# Shaping an antibody against topoisomerase II

The starting design is an antibody Fv set against a largely helical face of a topoisomerase II sequence from Gammaproteobacteria, possibly a single domain. All structures and binding effects here are predictions, and none has been measured.

Target: MSQRIVVDIHLSAEEYLRYYRGEIKLVQATSVDGRRVRFPANVLQHVIGHDGIHGRYAIEFDGDGRFQSIKRVD

Starting design: VH: EVQLVESGGGLVQPGGSLRLSCVASGFTFSSSLMNWVRQAPGKGLEWLSYITSSSRYIYYADSVKGRFTISRDNAKNSMYLQMNSLRAEDTAVYYCVRETLKRGSSGWGGVFDSWGQGTLVTVSS VL: DIVMTQSPLSLPVTPGEPASISCRSSQSLLYYGNNKLDWYLQKPGQSPQLLIYLASNRASGVPDRFSGSGSGTDFTLKISRVEAEDVGVYYCMQLYDGTTFGQGTRLEIK

In silico complex, binder last:
């Protein structure tokens, strides 16, 4: 059974470079419903732009907890 | 136009100290991740250190850790490399390098997109 | 540390002919569909300049005679027709874990 969580992400392009260099392996965030979530930092590559990442995103995982998708939601 | 200008190189004896400066223009220095890279005469490139825009995160290559200190002054658009306990193997041209995020065909990556002209440090008795 | 090994270290080329430079890493640079491998050119008396990033993307202003390919541990830079302005030392660089450069390949006109 897939799982969906909604998080606010605010990361500058410079902070993303720390992930790119391998210094950040896991992202820790609090979902909009108050749950603490950890997900692989590579998920960010799907939503990064030239100014970084700034928005609210839905992240979907499969029944094994593997990343499926990340999508901006407003 | 992006410009990075290094200065402060020169001749120094082993065990001595030297401070390099890099003055930046043509981009928002206060939001940029910066690096030092060196090149020994006739040799290849060696990455040395980087510093984030706020100086909160700083990393060093093992070859210089404990001897070199990177810093920056965003009000002066400047980055510095304090080099202590210098050794003959530190003889090199030292480059100030800007790192930026660049879009490719299938993703984004960090690149060293701007390099200064370098400043020569010679460590010799 | 990830070791980057280039071959050849010296590459004399006749103008107008192709050139090919190999770069190998001690471990895979492939990260979720992207290879964290870049190429730099250092022309005589100049600082390095970005040539290719993410294995195959040409940087702004780089002629289309330059191409990068490869994945994982094996990467190639090709110049379809070498021109006099292409002389210099070519470096591959990884940003997968830390930062390391290959030893460089000196391209010369013979």
């Amino acid at each position: 059974m897939s799982q969906r969580i909604v998080v606010d992400i605010h990361l500058s392009a410079e902070e993303y470079l720390r992930y790119y260099r391998g210094e950040i392996k896991l992202v820790q965030a609090t979902s909009v419903d108050g749950r603490r979530v950890r997900f692989p930092a590579n998920v960010l590559q799907h939503v990064i732009g030239h100014d970084g990442i700034h928005g609210r995103y839905a992240i979907e995982f499969d029944g094994d907890g593997r990343f499926q998708s990340i999508k901006r939601v407003d | 136009e992006v410009q990075l200008v290094e200065s402060g190189g020169g001749l120094v004896q082993p065990g001595g100290s030297l401070r390099l400066s890099c003055v930046a223009s043509g981009f928002t220095f206060s939001s940029s991740l910066m690096n030092w890279v060196r090149q020994a005469p006739g040799k290849g490139l060696e990455w040395l250190s980087y510093i984030t825009s706020s100086s909160r995160y700083i990393y060093y290559a093992d070859s210089v850790k404990g001897r070199f200190t990177i810093s920056r002054d965003n009000a002066k658009n400047s980055m510095y490399l304090q080099m202590n306990s210098l050794r003959a193997e530190d003889t090199a041209v030292y480059y100030c390098v800007r790192e930026t995020l660049k879009r490719g065909s299938s993703g984004w990556g960090g690149v060293f997109d701007s390099w200064g002209q370098g400043t020569l440090v010679t460590v010799s008795s | 540390d990830i070791v980057m090994t280039q071959s050849p270290l010296s590459l004399p080329v006749t103008p107008g002919e192709p050139a090919s430079i190999s770069c190998r890493s001690s471990q895979s640079l492939l990260y979720y569909g992207n290879n964290k491998l870049d190429w730099y050119l250092q022309k005589p008396g100049q600082s390095p300049q970005l040539l290719i990033y993410l294995a195959s993307n040409r940087a702004s202003g780089v002629p289309d005679r330059f191409s990068g390919s490869g994945s994982g541990t094996d990467f190639t830079l090709k110049i379809s027709r070498v021109e006099a302005e292409d002389v210099g030392v070519y470096y591959c660089m990884q940003l997968y874990d830390g930062t390391t450069f290959g030893q460089g390949t000196r391209l010369e006109i013979k």

Numbering runs sequentially along each chain. Binder residues are marked heavy or light, and all others belong to the target. The heavy loops cover target E14, L17, R18, R21 and E23 and reach I48 to H50, while the light loops meet Y20, R21 and N42. The starting design is the first running best.

## 1. Heavy Y57H

Heavy Y57, in CDR-H2, rests against target R18. Would you expect histidine here to loosen the binder's hold?

No, the predicted hold is about the same, and the mutation is not kept. Histidine preserves the packing and adds a hydrogen bond to R18, to no evident benefit.

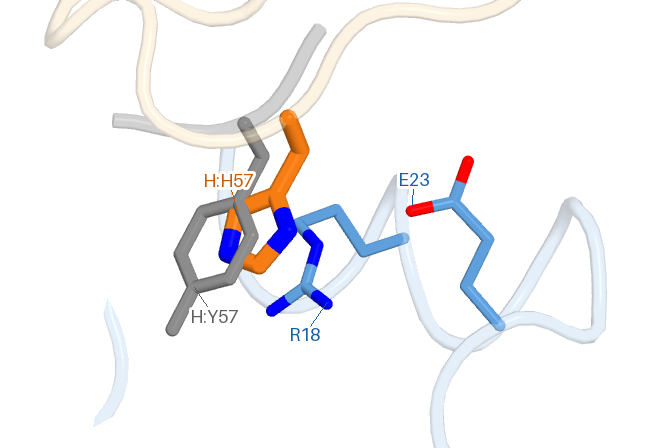
Heavy Y57H near target R18 and E23, with the old side chain gray, the new one orange and target residues blue. Here and below, any dashes link polar atoms that lie close in one sampled model; the description keeps to bonds found in a majority of the models.

## 2. Heavy L33D/L101I, light K36Y/L95D

Heavy L33 touches target E14 and L17, and heavy L101 lies against A13, Y16, L17 and I48. Light K36 hydrogen-bonds to the Y20 backbone, and light L95 contacts Y20 and R21. Do these mutations weaken or strengthen the grip?

They greatly weaken the predicted grip, leaving no reliable pose. Putting charges into greasy contacts may be costly, but no single mutation can be blamed.

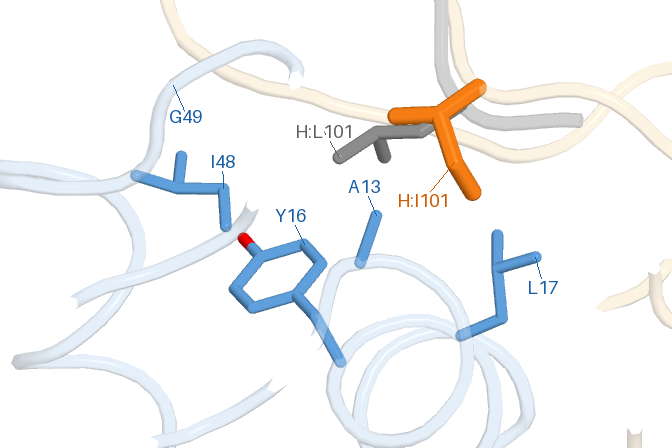
Heavy L101I, laid onto the earlier pose, with target A13, Y16, L17 and I48.

## 3. Heavy Y57H/E99L/F112Y, light N57D

Heavy Y57 rests on target R18. In CDR-H3, heavy E99 touches L17 and forms a salt bridge with R21, which heavy F112 only grazes. Light N57 has no steady contact. How does this set change affinity?

It raises predicted affinity, and this variant becomes the running best. Heavy L99 lies against L17, while light G98 and Y31 gain hydrogen bonds to the backbones of R21 and N42. Leucine may suit this partly greasy spot despite the lost salt bridge, though only heavy Y57H, neutral alone, has been isolated.

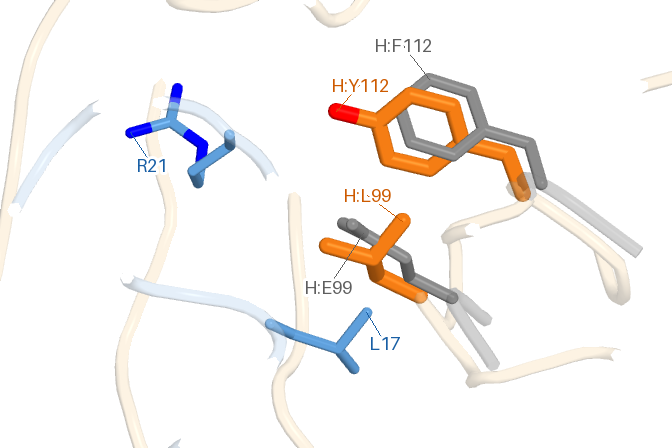
Heavy E99L/F112Y with target L17 and R21.

## 4. Heavy T52Y/L99M/G110L, light G98S

Heavy T52 touches target E14, heavy L99 touches L17, and heavy G110 skims L17 and Y20. Light G98 bonds to R21, backbone to backbone. Does this variant bind more tightly than the running best?

No, it is predicted to bind far less tightly, with no dependable pose. Larger side chains may crowd the interface, especially at the glycines.

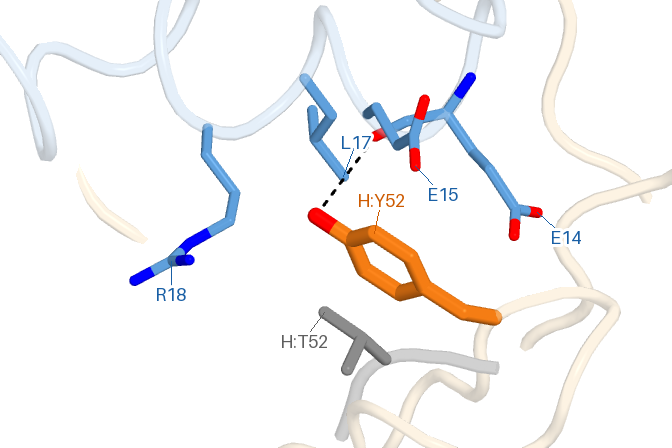
Heavy T52Y with target E14, E15, L17 and R18.

## 5. Light L30D

Light L30, in CDR-L1, makes no lasting target contact. Would aspartate be expected to raise or lower binding?

Raise it, most likely, and this becomes the running best. The aspartate also stays clear of the target, but nearby light N34 gains a hydrogen bond to Q45. The benefit may come indirectly, through the loop's shape.

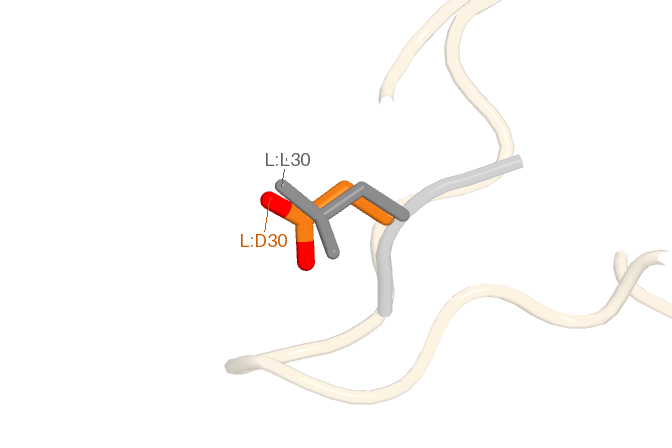
Light L30D, with no target residue close enough to draw.

## 6. Heavy Y59E, light N34D

Heavy Y59 lies against target E23 and hydrogen-bonds to it, while light N34 bonds to Q45. Does this pair reduce the binder's hold?

Yes, the modelled hold is reduced. Heavy E59 puts negative charge beside E23, and light D34 hardly reaches Q45. Repulsion and lost hydrogen bonds could both contribute.

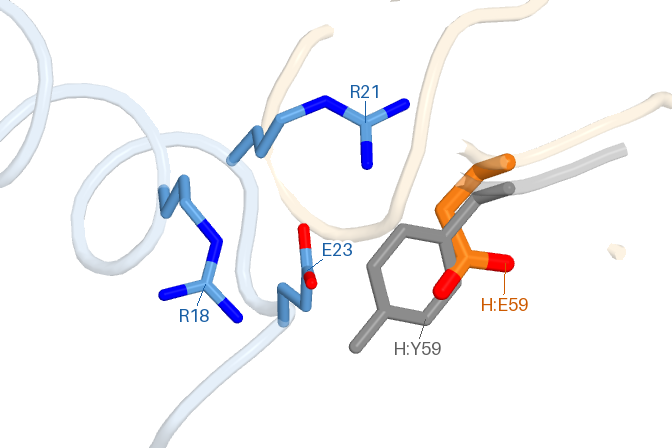
Heavy Y59E with target R18, R21 and E23.

## 7. Heavy L99F, light Y31I/Y32R/D97N

Heavy L99 touches target L17, light Y31 and Y32 engage N42 and Q45, and light D97 brushes R21 and G22. Would you expect these mutations to loosen the hold?

Yes, the predicted hold loosens sharply. Heavy F99 adds contact with R21 and light R32 shifts to F67, but heavy Y59 and light K36 lose their bonds to E23 and Y20. The new contacts apparently cannot offset the disruption.

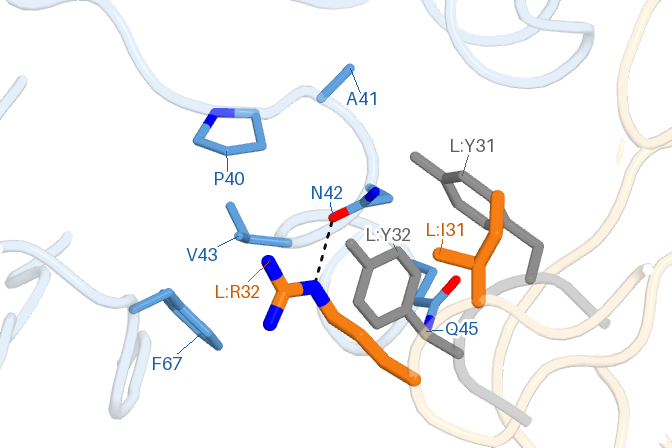
Light Y31I/Y32R with target N42, Q45 and F67.

## 8. Heavy L33S/T52Q

Heavy L33, in CDR-H1, presses on target E14, while heavy T52 only grazes E14 and R18. Does this pair weaken or strengthen the grip?

It strengthens the computed grip and becomes the running best. Heavy S33 hydrogen-bonds to E14 through both backbone and side chain, while heavy Q52 stays marginal. Heavy Y59 moves from E23 to R18, and heavy W47 meets R21. A small hydroxyl plausibly suits the glutamate, though neither mutation is tested alone.

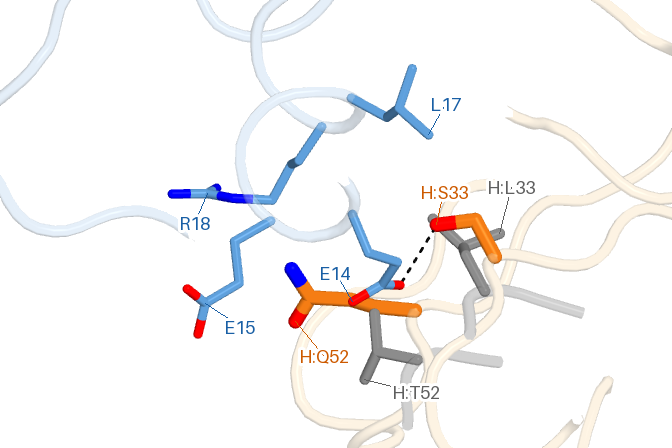
Heavy L33S/T52Q with target E14, E15, L17 and R18.

## 9. Heavy S31D, light L95D

Heavy S31 skims target E14, and light L95, in CDR-L3, rests on Y20. How do two aspartates change affinity?

They probably lower it steeply. Both contacts persist, but heavy Y59 leaves R18 and heavy W47 leaves R21. Acid may be a poor match for either the acidic E14 or the ring of Y20.

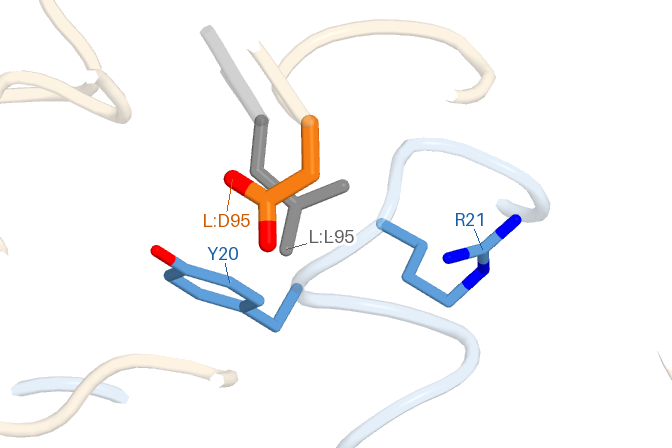
Light L95D with target Y20 and R21.

## 10. Heavy S33N, light D97T

Heavy S33 hydrogen-bonds to target E14, and in the running best light D97 forms a salt bridge with K25. Does this variant bind more tightly?

No, predicted binding is much weaker. Heavy N33 touches E14 without bonding, and light T97 cannot pair its charge with K25, being neutral. Either loss could matter.

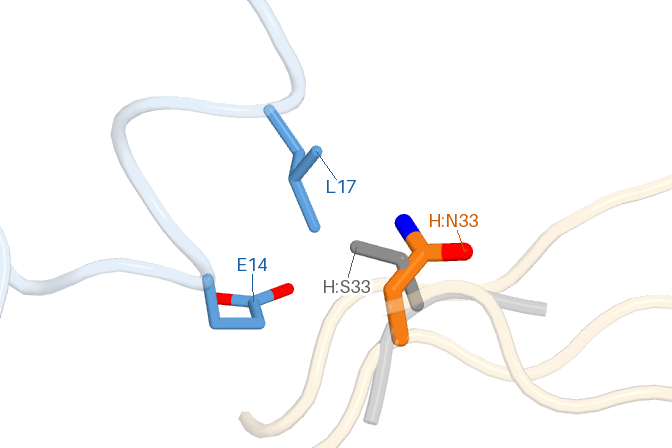
Heavy S33N with target E14 and L17.

## 11. Heavy G110V, light K36Y

Heavy G110 skims target L17 and Y20, while light K36 lies along Y20 and bonds to its backbone. Would these mutations be expected to raise or lower binding?

Lower it, most likely by a lot, and no credible pose emerges. Both positions also feature in earlier variants without a settled pose, so added bulk near Y20 is a reasonable suspect.

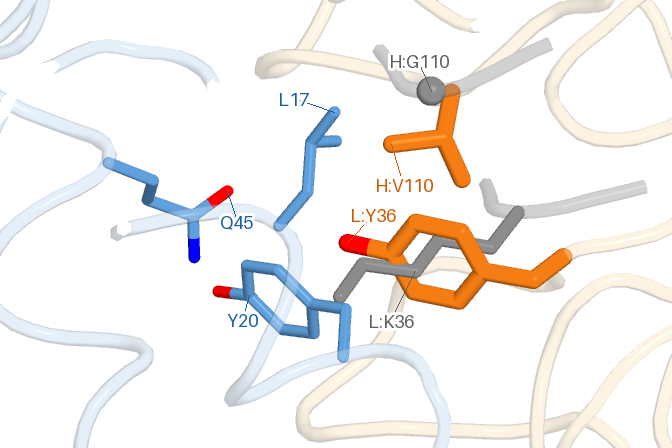
Heavy G110V and light K36Y with target L17, Y20 and Q45.

## 12. Heavy S32N/H57Y/Y112F, light D97S

Heavy S32 brushes target E14. Heavy H57 and Y112 now hydrogen-bond to R18 and R21 respectively, and light D97 pairs with K25. Does this set reduce the hold?

Yes, the predicted hold falls greatly. Both hydrogen bonds and the salt bridge disappear, as does the side-chain bond from heavy S33 to E14. These polar links may matter collectively.

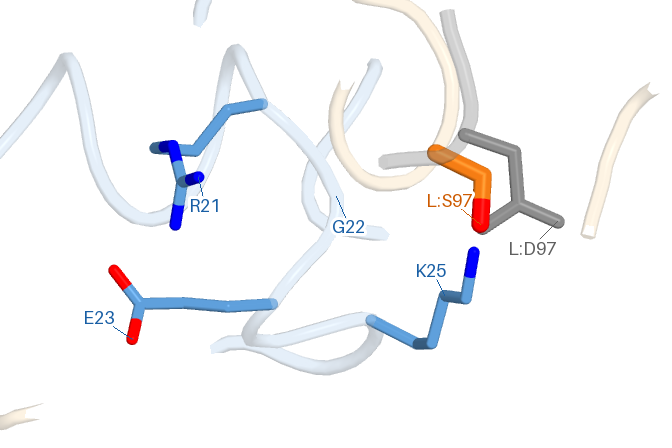
Light D97S with target R21, G22, E23 and K25.

## 13. Heavy S32Y/W108K

Heavy S32 barely reaches target E14, while heavy W108, in CDR-H3, covers the loop of I48, G49 and H50. Would you expect this pair to loosen the hold?

Yes, the computed hold is far looser, and the pose becomes uncertain. Lysine lacks tryptophan's broad, flat face, although the new tyrosine could also interfere.

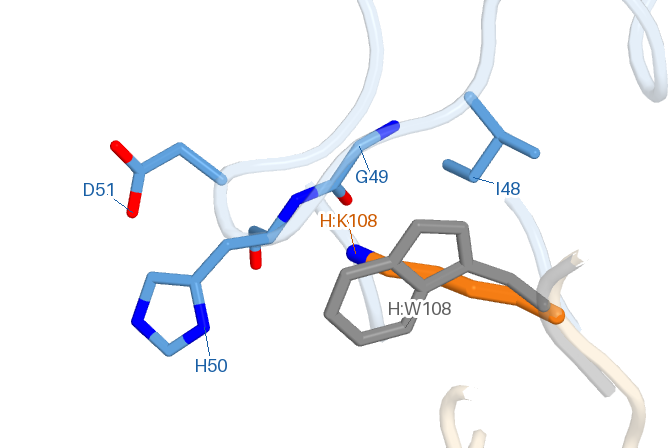
Heavy W108K, laid onto the earlier pose, with target I48, G49, H50 and D51.

## 14. Heavy Y50V/Y112Q

Heavy Y50 lies against target R21, and heavy Y112 hydrogen-bonds to it. Does replacing both weaken or strengthen the grip?

It weakens the predicted grip severely. Valine scarcely reaches R21, glutamine makes no stable contact, and heavy W47 loses R21 too. The arginine seems to prefer aromatic surroundings.

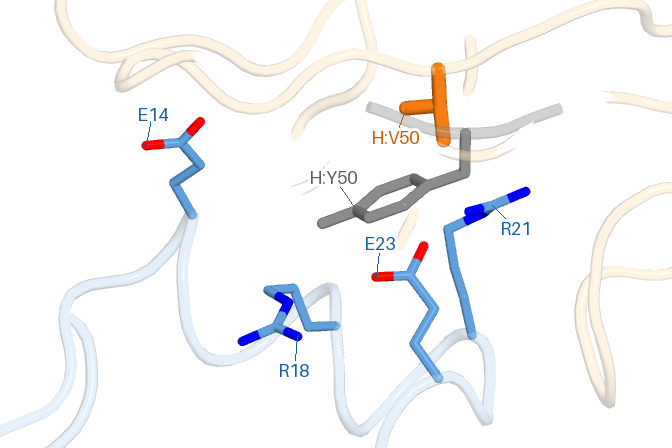
Heavy Y50V with target E14, R18, R21 and E23.

## 15. Heavy W108S

Heavy W108 spreads across target I48, G49 and H50. How does serine here change affinity?

It probably lowers it drastically. Heavy S108 makes hydrogen bonds to the backbones of Q45 and I48, but the packing is gone. This lone mutation suggests that those bonds cannot replace the large ring.

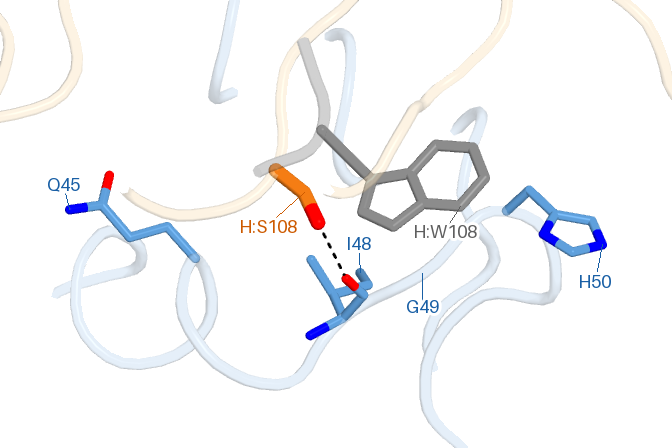
Heavy W108S with target Q45, I48, G49 and H50.

## 16. Light G98L

Light G98, in CDR-L3, shares a backbone hydrogen bond with target R21. Does the leucine variant bind more tightly than the running best?

No, it is predicted to bind much less tightly. The bond survives, but heavy W47 loses R21 and heavy Y59 swings from R18 to E23. A side chain here may crowd its neighbors or strain the loop.

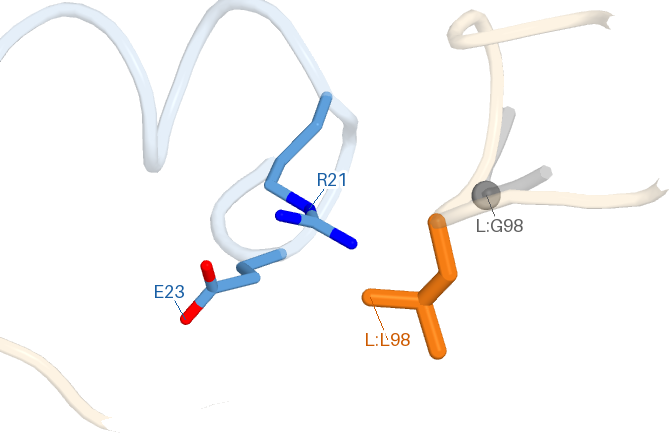
Light G98L with target R21 and E23.

## 17. Heavy Y50W/Y112N, light L95E/G98T

Heavy Y50, heavy Y112 and light G98 all meet target R21, while light L95 rests on Y20. Would changing all four be expected to raise or lower binding?

Lower it heavily, most likely, with no trustworthy pose. The fit around Y20 and R21 may be disturbed, but the individual effects cannot be separated.

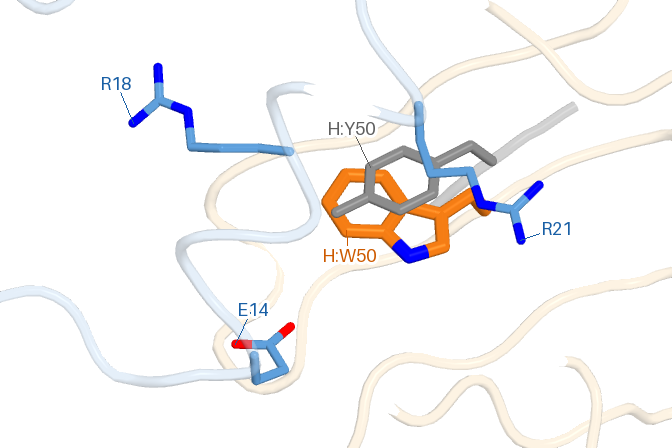
Heavy Y50W with target E14, R18 and R21.

## 18. Light Y32E

Light Y32, in CDR-L1, now leans on target H46. Does glutamate here reduce the hold?

No, the predicted hold is essentially unaffected, and the running best stays. A hydrogen bond to H46 replaces the packing, apparently an even trade.

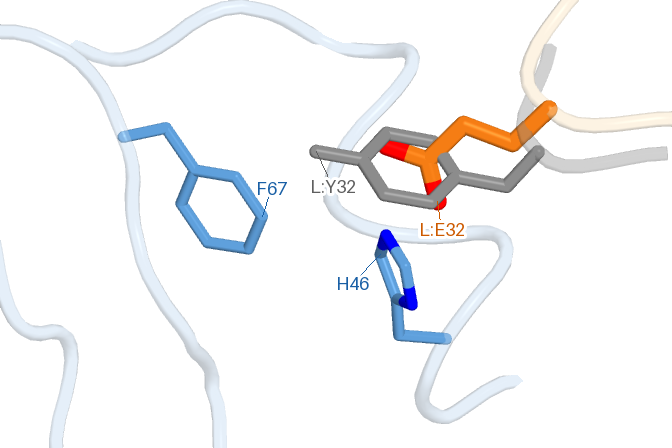
Light Y32E with target H46 and F67.

## What this target wants

The best design is variant 8, carrying heavy L33S/T52Q/Y57H/E99L/F112Y and light L30D/N57D. Its modelled pose is confident, and it is predicted to bind far better than the start.

Final design: VH: EVQLVESGGGLVQPGGSLRLSCVASGFTFSSSSMNWVRQAPGKGLEWLSYIQSSSRHIYYADSVKGRFTISRDNAKNSMYLQMNSLRAEDTAVYYCVRLTLKRGSSGWGGVYDSWGQGTLVTVSS VL: DIVMTQSPLSLPVTPGEPASISCRSSQSLDYYGNNKLDWYLQKPGQSPQLLIYLASDRASGVPDRFSGSGSGTDFTLKISRVEAEDVGVYYCMQLYDGTTFGQGTRLEIK

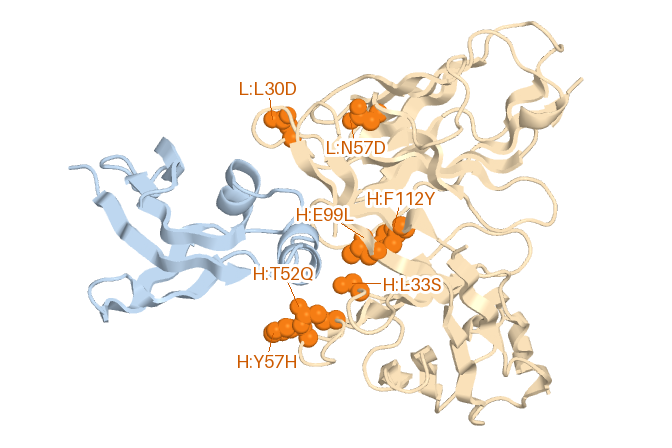
The final complex, target pale blue and binder pale orange, with side chains that differ from the start as orange spheres.

The predictions favor greasy cover for the target's exposed nonpolar surface: heavy L99 and L101 around L17, light L95 on Y20, and, most clearly, heavy W108 over I48 to H50. Around R21 they favor the aromatic heavy W47, Y50 and Y112, with glycine at light 98.

Polar partners complete the modelled interface: heavy S33 and S53 for E14, heavy H57 and Y59 for R18, light K36 for the Y20 backbone, light D97 for K25 and light Y31 for H46. Aspartate at light 30 helps without touching the target, and light 32 accepts tyrosine or glutamate.

The predictions argue against shrinking heavy W108 or enlarging light G98. Less certainly, since these changes come only in combination, they disfavor bulk at heavy 110, tyrosine at light 36, acid at light 95, and negative charge facing target E14 or E23.